Changing a minibinder against a bacterial HIT domain-containing protein

The surface that the binder covered was made mostly of loops: a proline, a cysteine and an isoleucine in a row near the target's N-terminus, beside a later stretch carrying a serine, a valine and a phenylalanine. Every structure and outcome here is a computational prediction, and none comes from an assay.

Target sequence: MTESTNTKKFDLNNPCIFCHPKKEEILGENEYAQIVADNSPVSNGHCLIIPRRHIKTLFEATKEENQAFFELIQEARTIIQKQGYKPDGYNIGSNNDLAAGQSVFHLHIHVIPRYIGDIEQPKGGIRHVIPEKASYDTKDR

Starting binder, 65 residues: QRIITESQINAIWFDDGDIYGASAETGKPYRKVGDVYVELTEAEVQERLAKSPLFKRTYEILQAQ

The two are predicted to dock like this:
């Protein structure tokens, strides 16, 4: 009989870097996931929510894991504020699979604090993943 | 150079234009070439260690196992 993979434990036999978190980078955690400082932050307070289990994309997450990620997104905001940052907004998302730019094939959900003025034209938000189509003209609706 | 398939790989990452993986059986690093993975030579390992922090971190974990 094959037992289910334990979703509450790191896959330590896997050499993936997200299966081996550095203790100094861990900002918070719950039973299923951790909040980890991003080593290449795009903004002050940029962090990652990373499941303990080695899964590639958001689509492999269990219901319990998804609930845990959502809880950590809420806690990440509090942690970022405790670090002394004053974000004016957030972009939250994951790069799922190669076409979306995923580089480490272990799910990591970005929490990216945003500050008024950090780019000239923030309208569109996540649409900037396709830069030529990020801006949209609301008067043509 | 050993050639294996993705089912024999347990860690995958994209780095500097290529897909890499680690063998589930041996822990050694491979580069994806078409539909298969080809084991890196020692020279290729040394080159990647020098150029890529991601590769270096993954390799250090492999060596500790």
């Amino acid at each position: 009989m094959t037992e289910s993979t334990n979703t509450k434990k790191f896959d330590l036999n896997n050499p993936c870097i997200f299966c081996h978190p550095k203790k100094e980078e861990i900002l918070g955690e719950n039973e299923y996931a951790q909040i980890v400082a991003d080593n290449s932050p795009v903004s002050n307070g940029h962090c990652l929510i990373i499941p303990r289990r080695h899964i590639k994309t958001l689509f492999e997450a269990t219901k319990e894991e998804n609930q845990a990620f959502f809880e950590l997104i809420q806690e990440a905001r509090t942690i970022i504020q405790k670090q002394g940052y004053k974000p004016d907004g957030y972009n939250i998302g994951s790069n799922n699979d190669l076409a979306a730019g995923q580089s480490v094939f272990h799910l990591h959900i970005h929490v990216i604090p945003r500050y008024i003025g950090d780019i000239e034209q923030p309208k569109g938000g996540i649409r900037h993943v396709i830069p030529e189509k990020a801006s949209y003209d609301t008067k043509d609706r | 150079q050993r050639i294996i398939t993705e089912s024999q790989i347990n860690a995958i990452w994209f780095d500097d234009g290529d897909i890499y993986g680690a063998s589930a059986e041996t822990g050694k690093p491979y580069r994806k070439v078409g539909d298969v993975y080809v084991e890196l030579t020692e020279a290729e390992v040394q080159e990647r260690l020098a150029k890529s922090p991601l590769f270096k971190r993954t390799y250090e974990i492999l060596q500790a196992q």

The binder's first strand made backbone hydrogen bonds to target N14, S103 and F105, while its second helix lay across target P15, I17 and H20. Each variant was made from the running best and compared with it.

1. R57F/I61F changed the second helix. Binder R57 had rested against target I17 and K22 and hydrogen-bonded to the H20 backbone, while binder I61 had covered P15, I17 and H20. Predicted engagement of the target waned. The variant could not be placed reliably; the rigid rings may have fitted poorly, but neither change could be blamed alone.

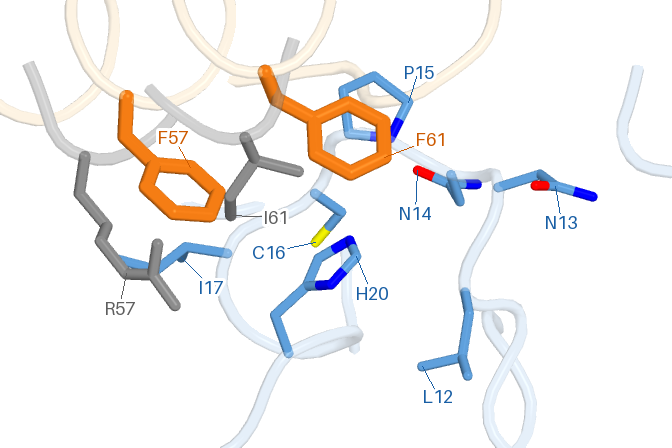
R57F/I61F near target P15, I17 and H20, with old side chains in gray, new ones in orange and target residues in blue. In every panel, a dashed line is a polar contact in that particular model; some don't hold up in repeat predictions, and the text doesn't count them.

2. L54M/I61Q replaced the leucine that lay against target I17 and V104, along with the isoleucine over P15, I17 and H20. The pair was predicted to be strongly affinity-reducing. No dependable binding geometry emerged. Methionine remains hydrophobic, but a polar glutamine plausibly made a poor cover for proline and isoleucine.

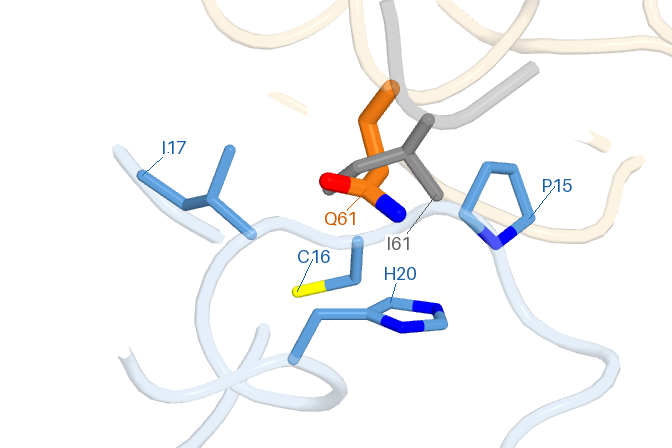
I61Q beside target P15, C16, I17 and H20.

3. L54W/I61N altered the same binder residues, which together flanked target I17. Predicted recognition of the target was poorer than in the running best. The binder's position was uncertain, so crowding by tryptophan and loss of nonpolar contact with asparagine both remained possible causes.

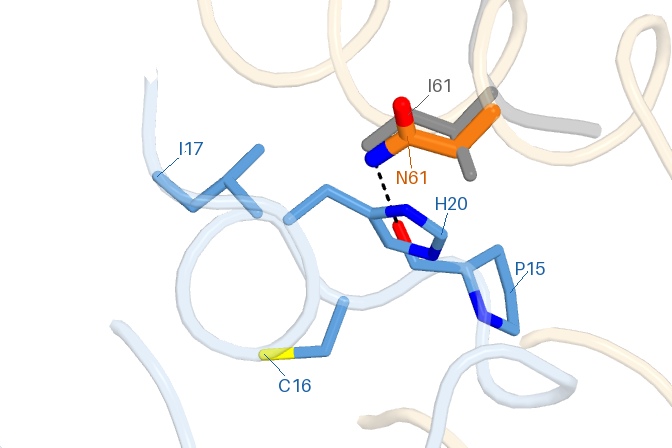
I61N beside target P15, C16, I17 and H20.

4. L54A shortened the side chain that met target I17 and V104. It made for a worse binder in the prediction. Although no trustworthy complex resulted, this lone change suggested that a methyl group was too small to serve that hydrophobic patch.

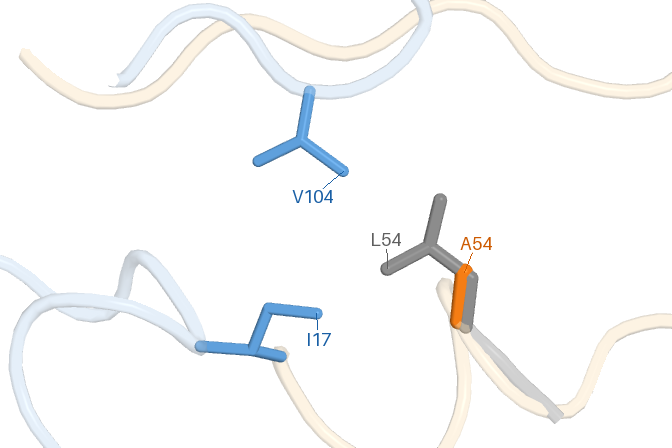
L54A with target I17 and V104.

5. L54R/R57E put a positive charge where leucine had met target I17 and V104, and reversed the charge of the arginine beside target K22. Computed affinity decreased, and the binding arrangement was left unresolved. Glutamate might have complemented the lysine, but any such benefit was perhaps outweighed by placing arginine against nonpolar side chains.

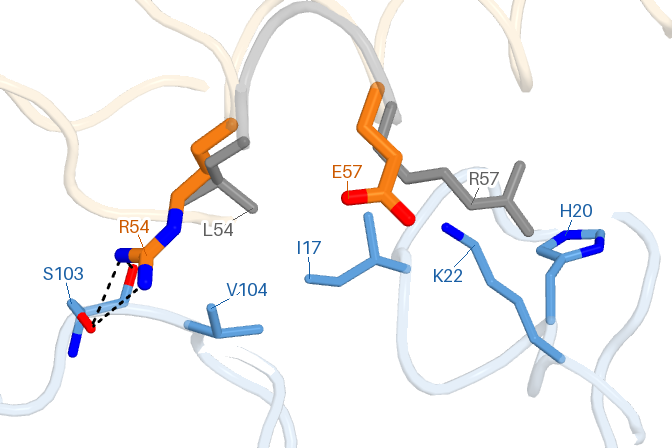
L54R/R57E with target I17, H20, K22, S103 and V104.

6. L54A/I61T shrank the binder residues that touched target I17 and V104 on one side and P15, I17 and H20 on the other. The binder ended up with far worse predicted binding and no reliable placement. The drop exceeded that of L54A alone, suggesting that the smaller, more polar threonine added a cost of its own.

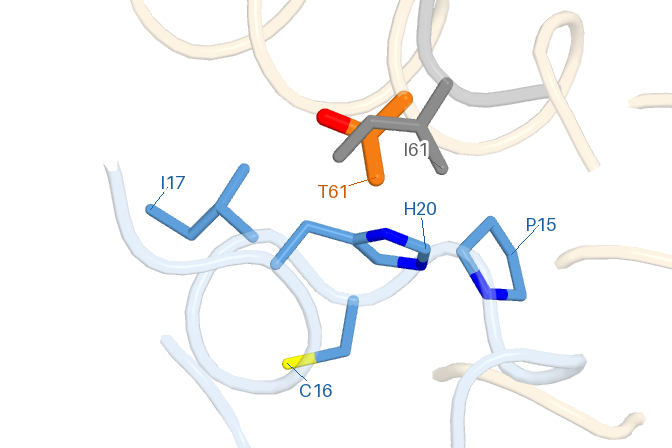
I61T near target P15, C16, I17 and H20, with the variant superimposed on the earlier design's pose.

7. R2K/L62Q exchanged a loop arginine that had no lasting target contact and a helix leucine that leaned on target P15. Modelled engagement intensified, and this variant became the running best. Binder K2 also stayed clear of the target, and Q62 only grazed P15. These contacts did not explain the gain, and neither change was tested alone.

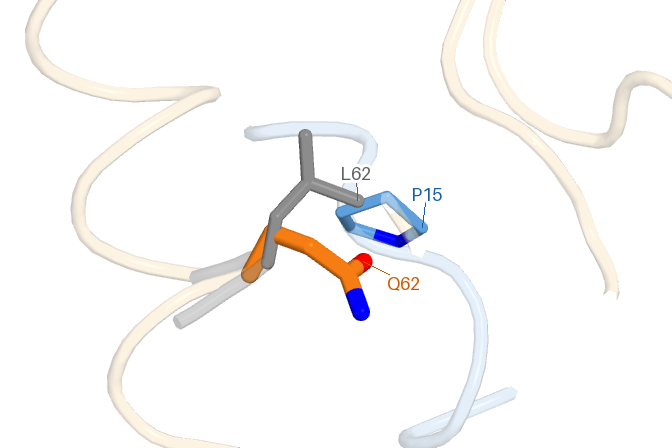
L62Q next to target P15.

8. R57H replaced the arginine that touched target I17, bonded to the H20 backbone and sat near the like charge of K22. It was affinity-neutral in the prediction and was not kept. Histidine retained only the I17 contact, and binder T58 lost its hold on P15. Relief of charge repulsion may have offset these losses.

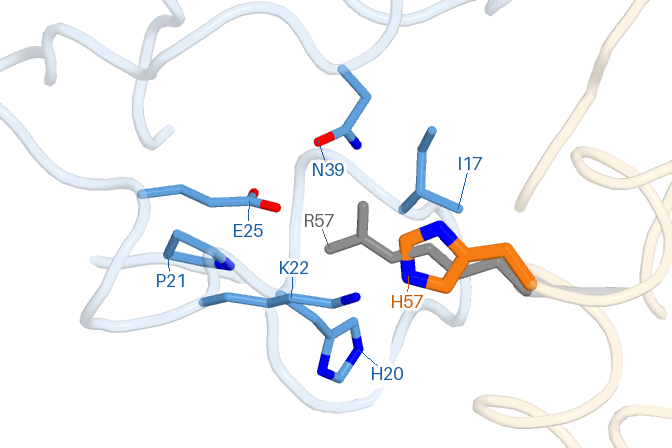
R57H among target I17, H20, P21, K22, E25 and N39.

9. L54I swapped the leucine against target I17 and V104 for its isomer. Predicted recognition improved over the running best, and the change was carried forward. Isoleucine touched both residues more lightly, so added contact was not the reason. Its branching may have suited the local packing while keeping the hydrophobic bulk that alanine lacked.

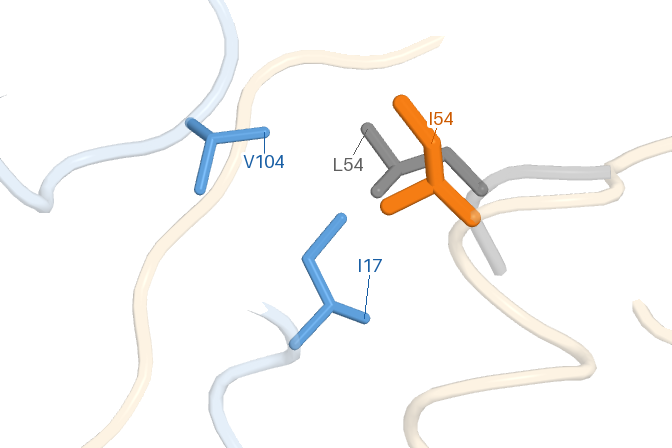
L54I with target I17 and V104.

10. W13F reduced a first-strand ring that had only brushed target S103, V104 and F105. It made for an essentially unchanged binder in the prediction and was set aside. Phenylalanine brushed the same residues. Binder N10 lost its backbone bonds to target N14 and H54, while A11 gained one to N14, and I54 and Q62 settled against I17 and P15. Ring size seemed to matter little at this peripheral position.

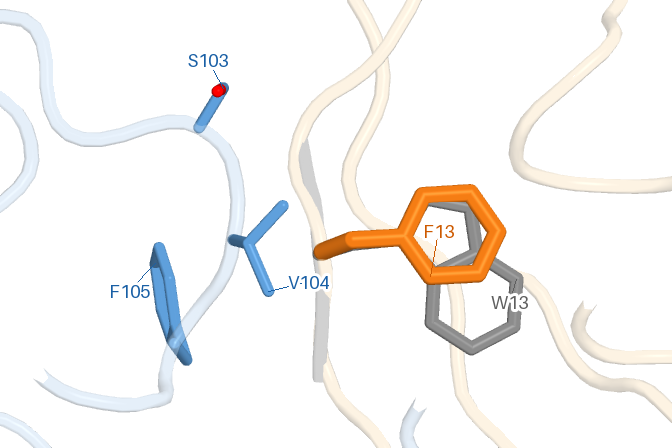
W13F alongside target S103, V104 and F105.

11. N10S/A11G altered the first strand, where binder N10 had touched target N14 and made backbone bonds to N14 and H54, and A11 had nestled against P15 and C16. Expected affinity decreased sharply, with no convincing complex. Glycine removed the contacting methyl group and may have loosened the strand, though serine could have contributed too.

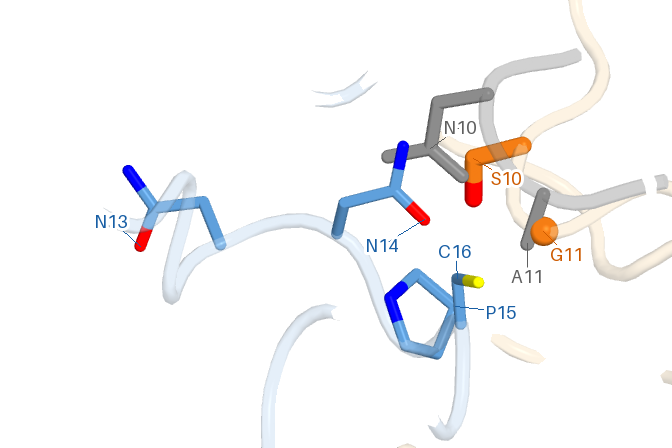
N10S/A11G with target N13, N14, P15 and C16.

12. I12G/Q62L removed the isoleucine side chain that lay on target F105, at a position also bonded to that residue's backbone, and replaced the glutamine skimming P15 with the original leucine. The binder ended up with far better predicted binding and became the running best. G12 kept the backbone bond, L62 returned to P15, and binder F14 and I19 now pressed on F105, although N10 no longer rested against target N14. Glycine may have opened room for the F105 ring to meet these neighbors, but its share could not be separated from leucine's.

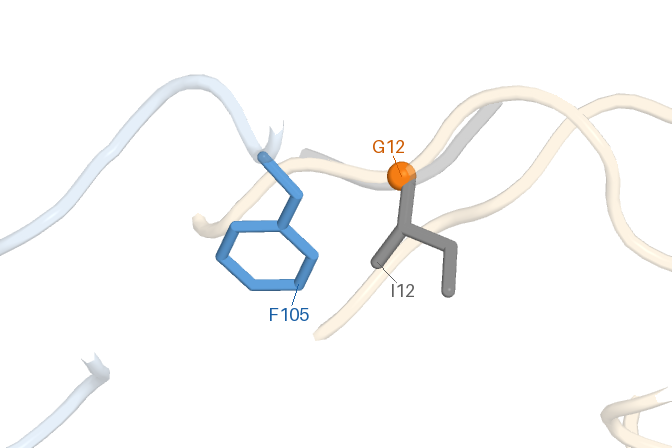
I12G beside target F105.

13. I19D/L62W changed the second-strand isoleucine against target F105 and the leucine against P15. Predicted engagement waned steeply, and the binder could not be positioned with confidence. Burying a carboxylate beside a phenyl ring was probably costly, and tryptophan may have been too large for its site.

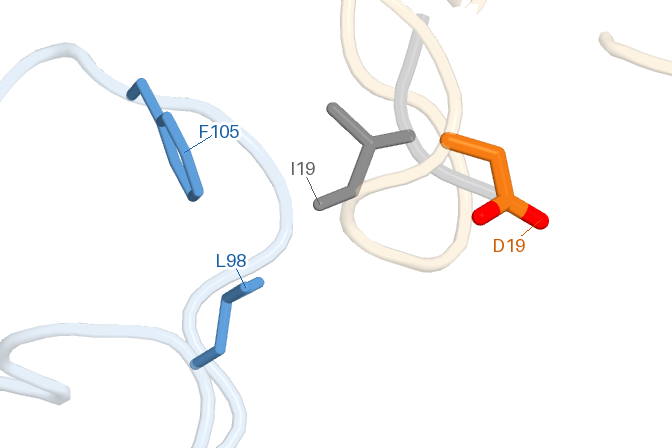
I19D near target L98 and F105.

14. R57M replaced the arginine that still touched target I17 and bonded to the H20 backbone, close to K22. It was computed to be strongly affinity-reducing. Methionine kept only the I17 contact. Histidine had given up the same hydrogen bond at no apparent cost, so that loss was an incomplete explanation. This site may prefer a polar side chain, or the intervening changes may have made arginine more important.

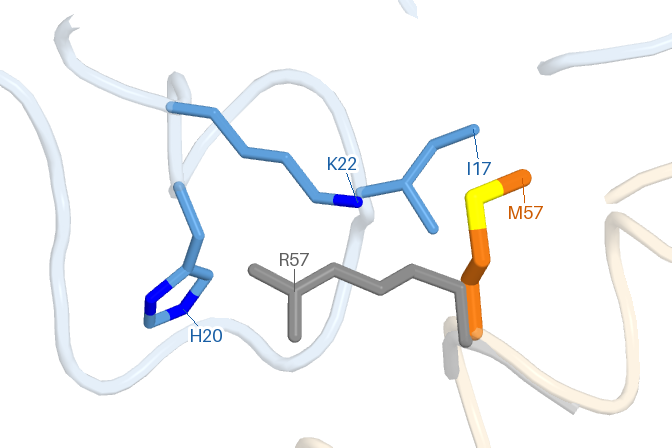
R57M with target I17, H20 and K22.

15. A11W/I19W enlarged the alanine against target P15 and C16 and the isoleucine against F105. Predicted recognition was far poorer than in the running best. Yet W11 bonded to the P15 backbone and touched P15, C16, I17, H54 and V104, while W19 reached L98, S103 and F105. Binder I54 gained contact with I17, and F14 left L98 and F105 for S103. The large rings may have disrupted a better fit, showing that broader contact need not help.

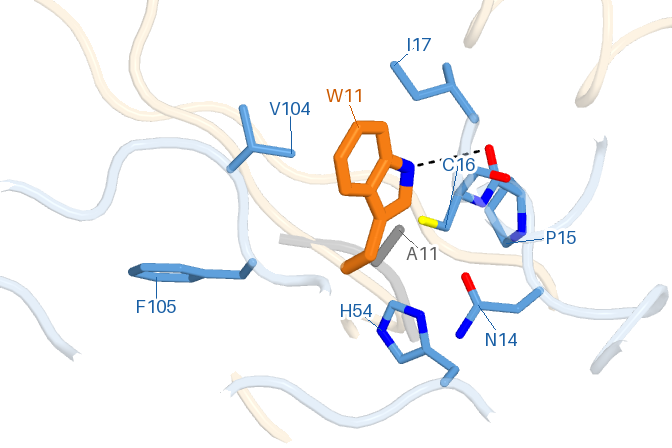
A11W among target N14, P15, C16, I17, H54, V104 and F105.

16. T58Y enlarged a helix residue that had only skimmed target P15 and I17. It made for a worse binder in the prediction. Tyrosine lay against C16 and I17, but binder Q65 lost its hydrogen bond to the target N13 backbone. The ring may have nudged the end of the helix away.

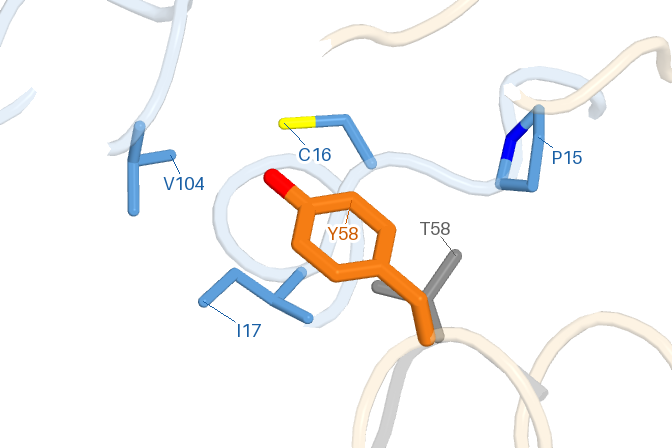
T58Y with target P15, C16, I17 and V104.

17. I19M put a flexible side chain in place of the isoleucine against target F105. Expected affinity stayed about level, and the running best was retained. Methionine also rested on F105, suggesting that either medium-sized hydrophobic residue could serve here.

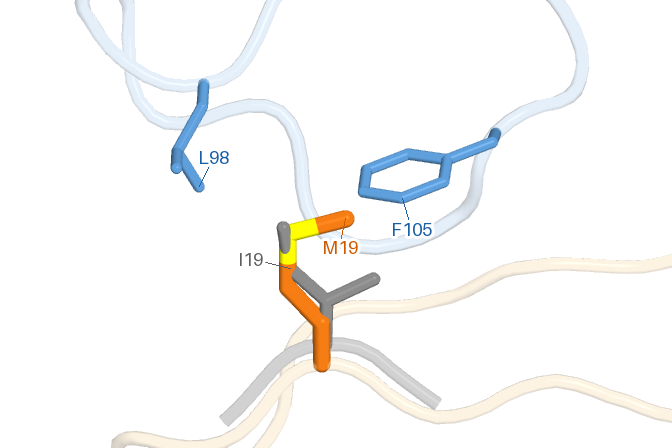
I19M near target L98 and F105.

The best design overall was variant 12, which differed from the start by R2K/I12G/L54I. It had a confidently modelled interface and far better predicted binding than the starting binder.

Final sequence: QKIITESQINAGWFDDGDIYGASAETGKPYRKVGDVYVELTEAEVQERLAKSPIFKRTYEILQAQ

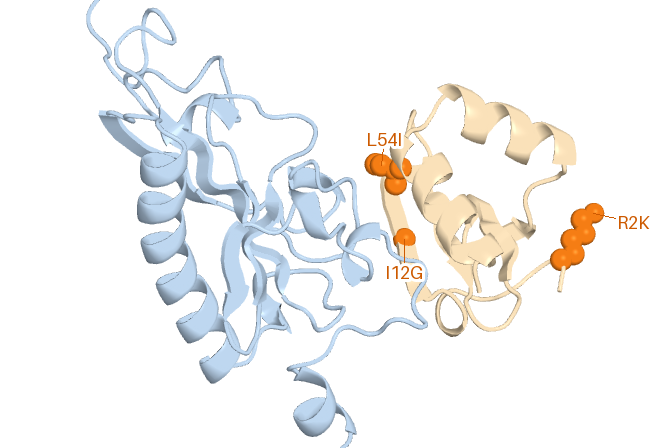
The whole final complex, with the target in pale blue, the binder in pale orange and side chains that differ from the start as orange spheres.

Against this target, the predictions favored a strand held by backbone hydrogen bonds, from binder N10 to target N14 and H54, G12 to F105, and F14 to S103. Around target F105, they favored glycine at binder position 12 (tested only together with Q62L), with F14 and either isoleucine or methionine at 19 supplying hydrophobic contact. Alanine at 11 suited target P15 and C16. On the helix, the preferred arrangement had I54 against target V104, I61 over P15, I17 and H20, L62 on P15, and R57 and Q65 bonding to target backbone.

The predictions argued against alanine at binder position 54, methionine at 57 and tyrosine at 58. Paired changes also cautioned against polar residues at 61, charges at 19 or 54, glycine at 11, and bulky rings crowded into the interface. Overall, they favored backbone pairing supported by well-fitted, mostly modest hydrophobic side chains.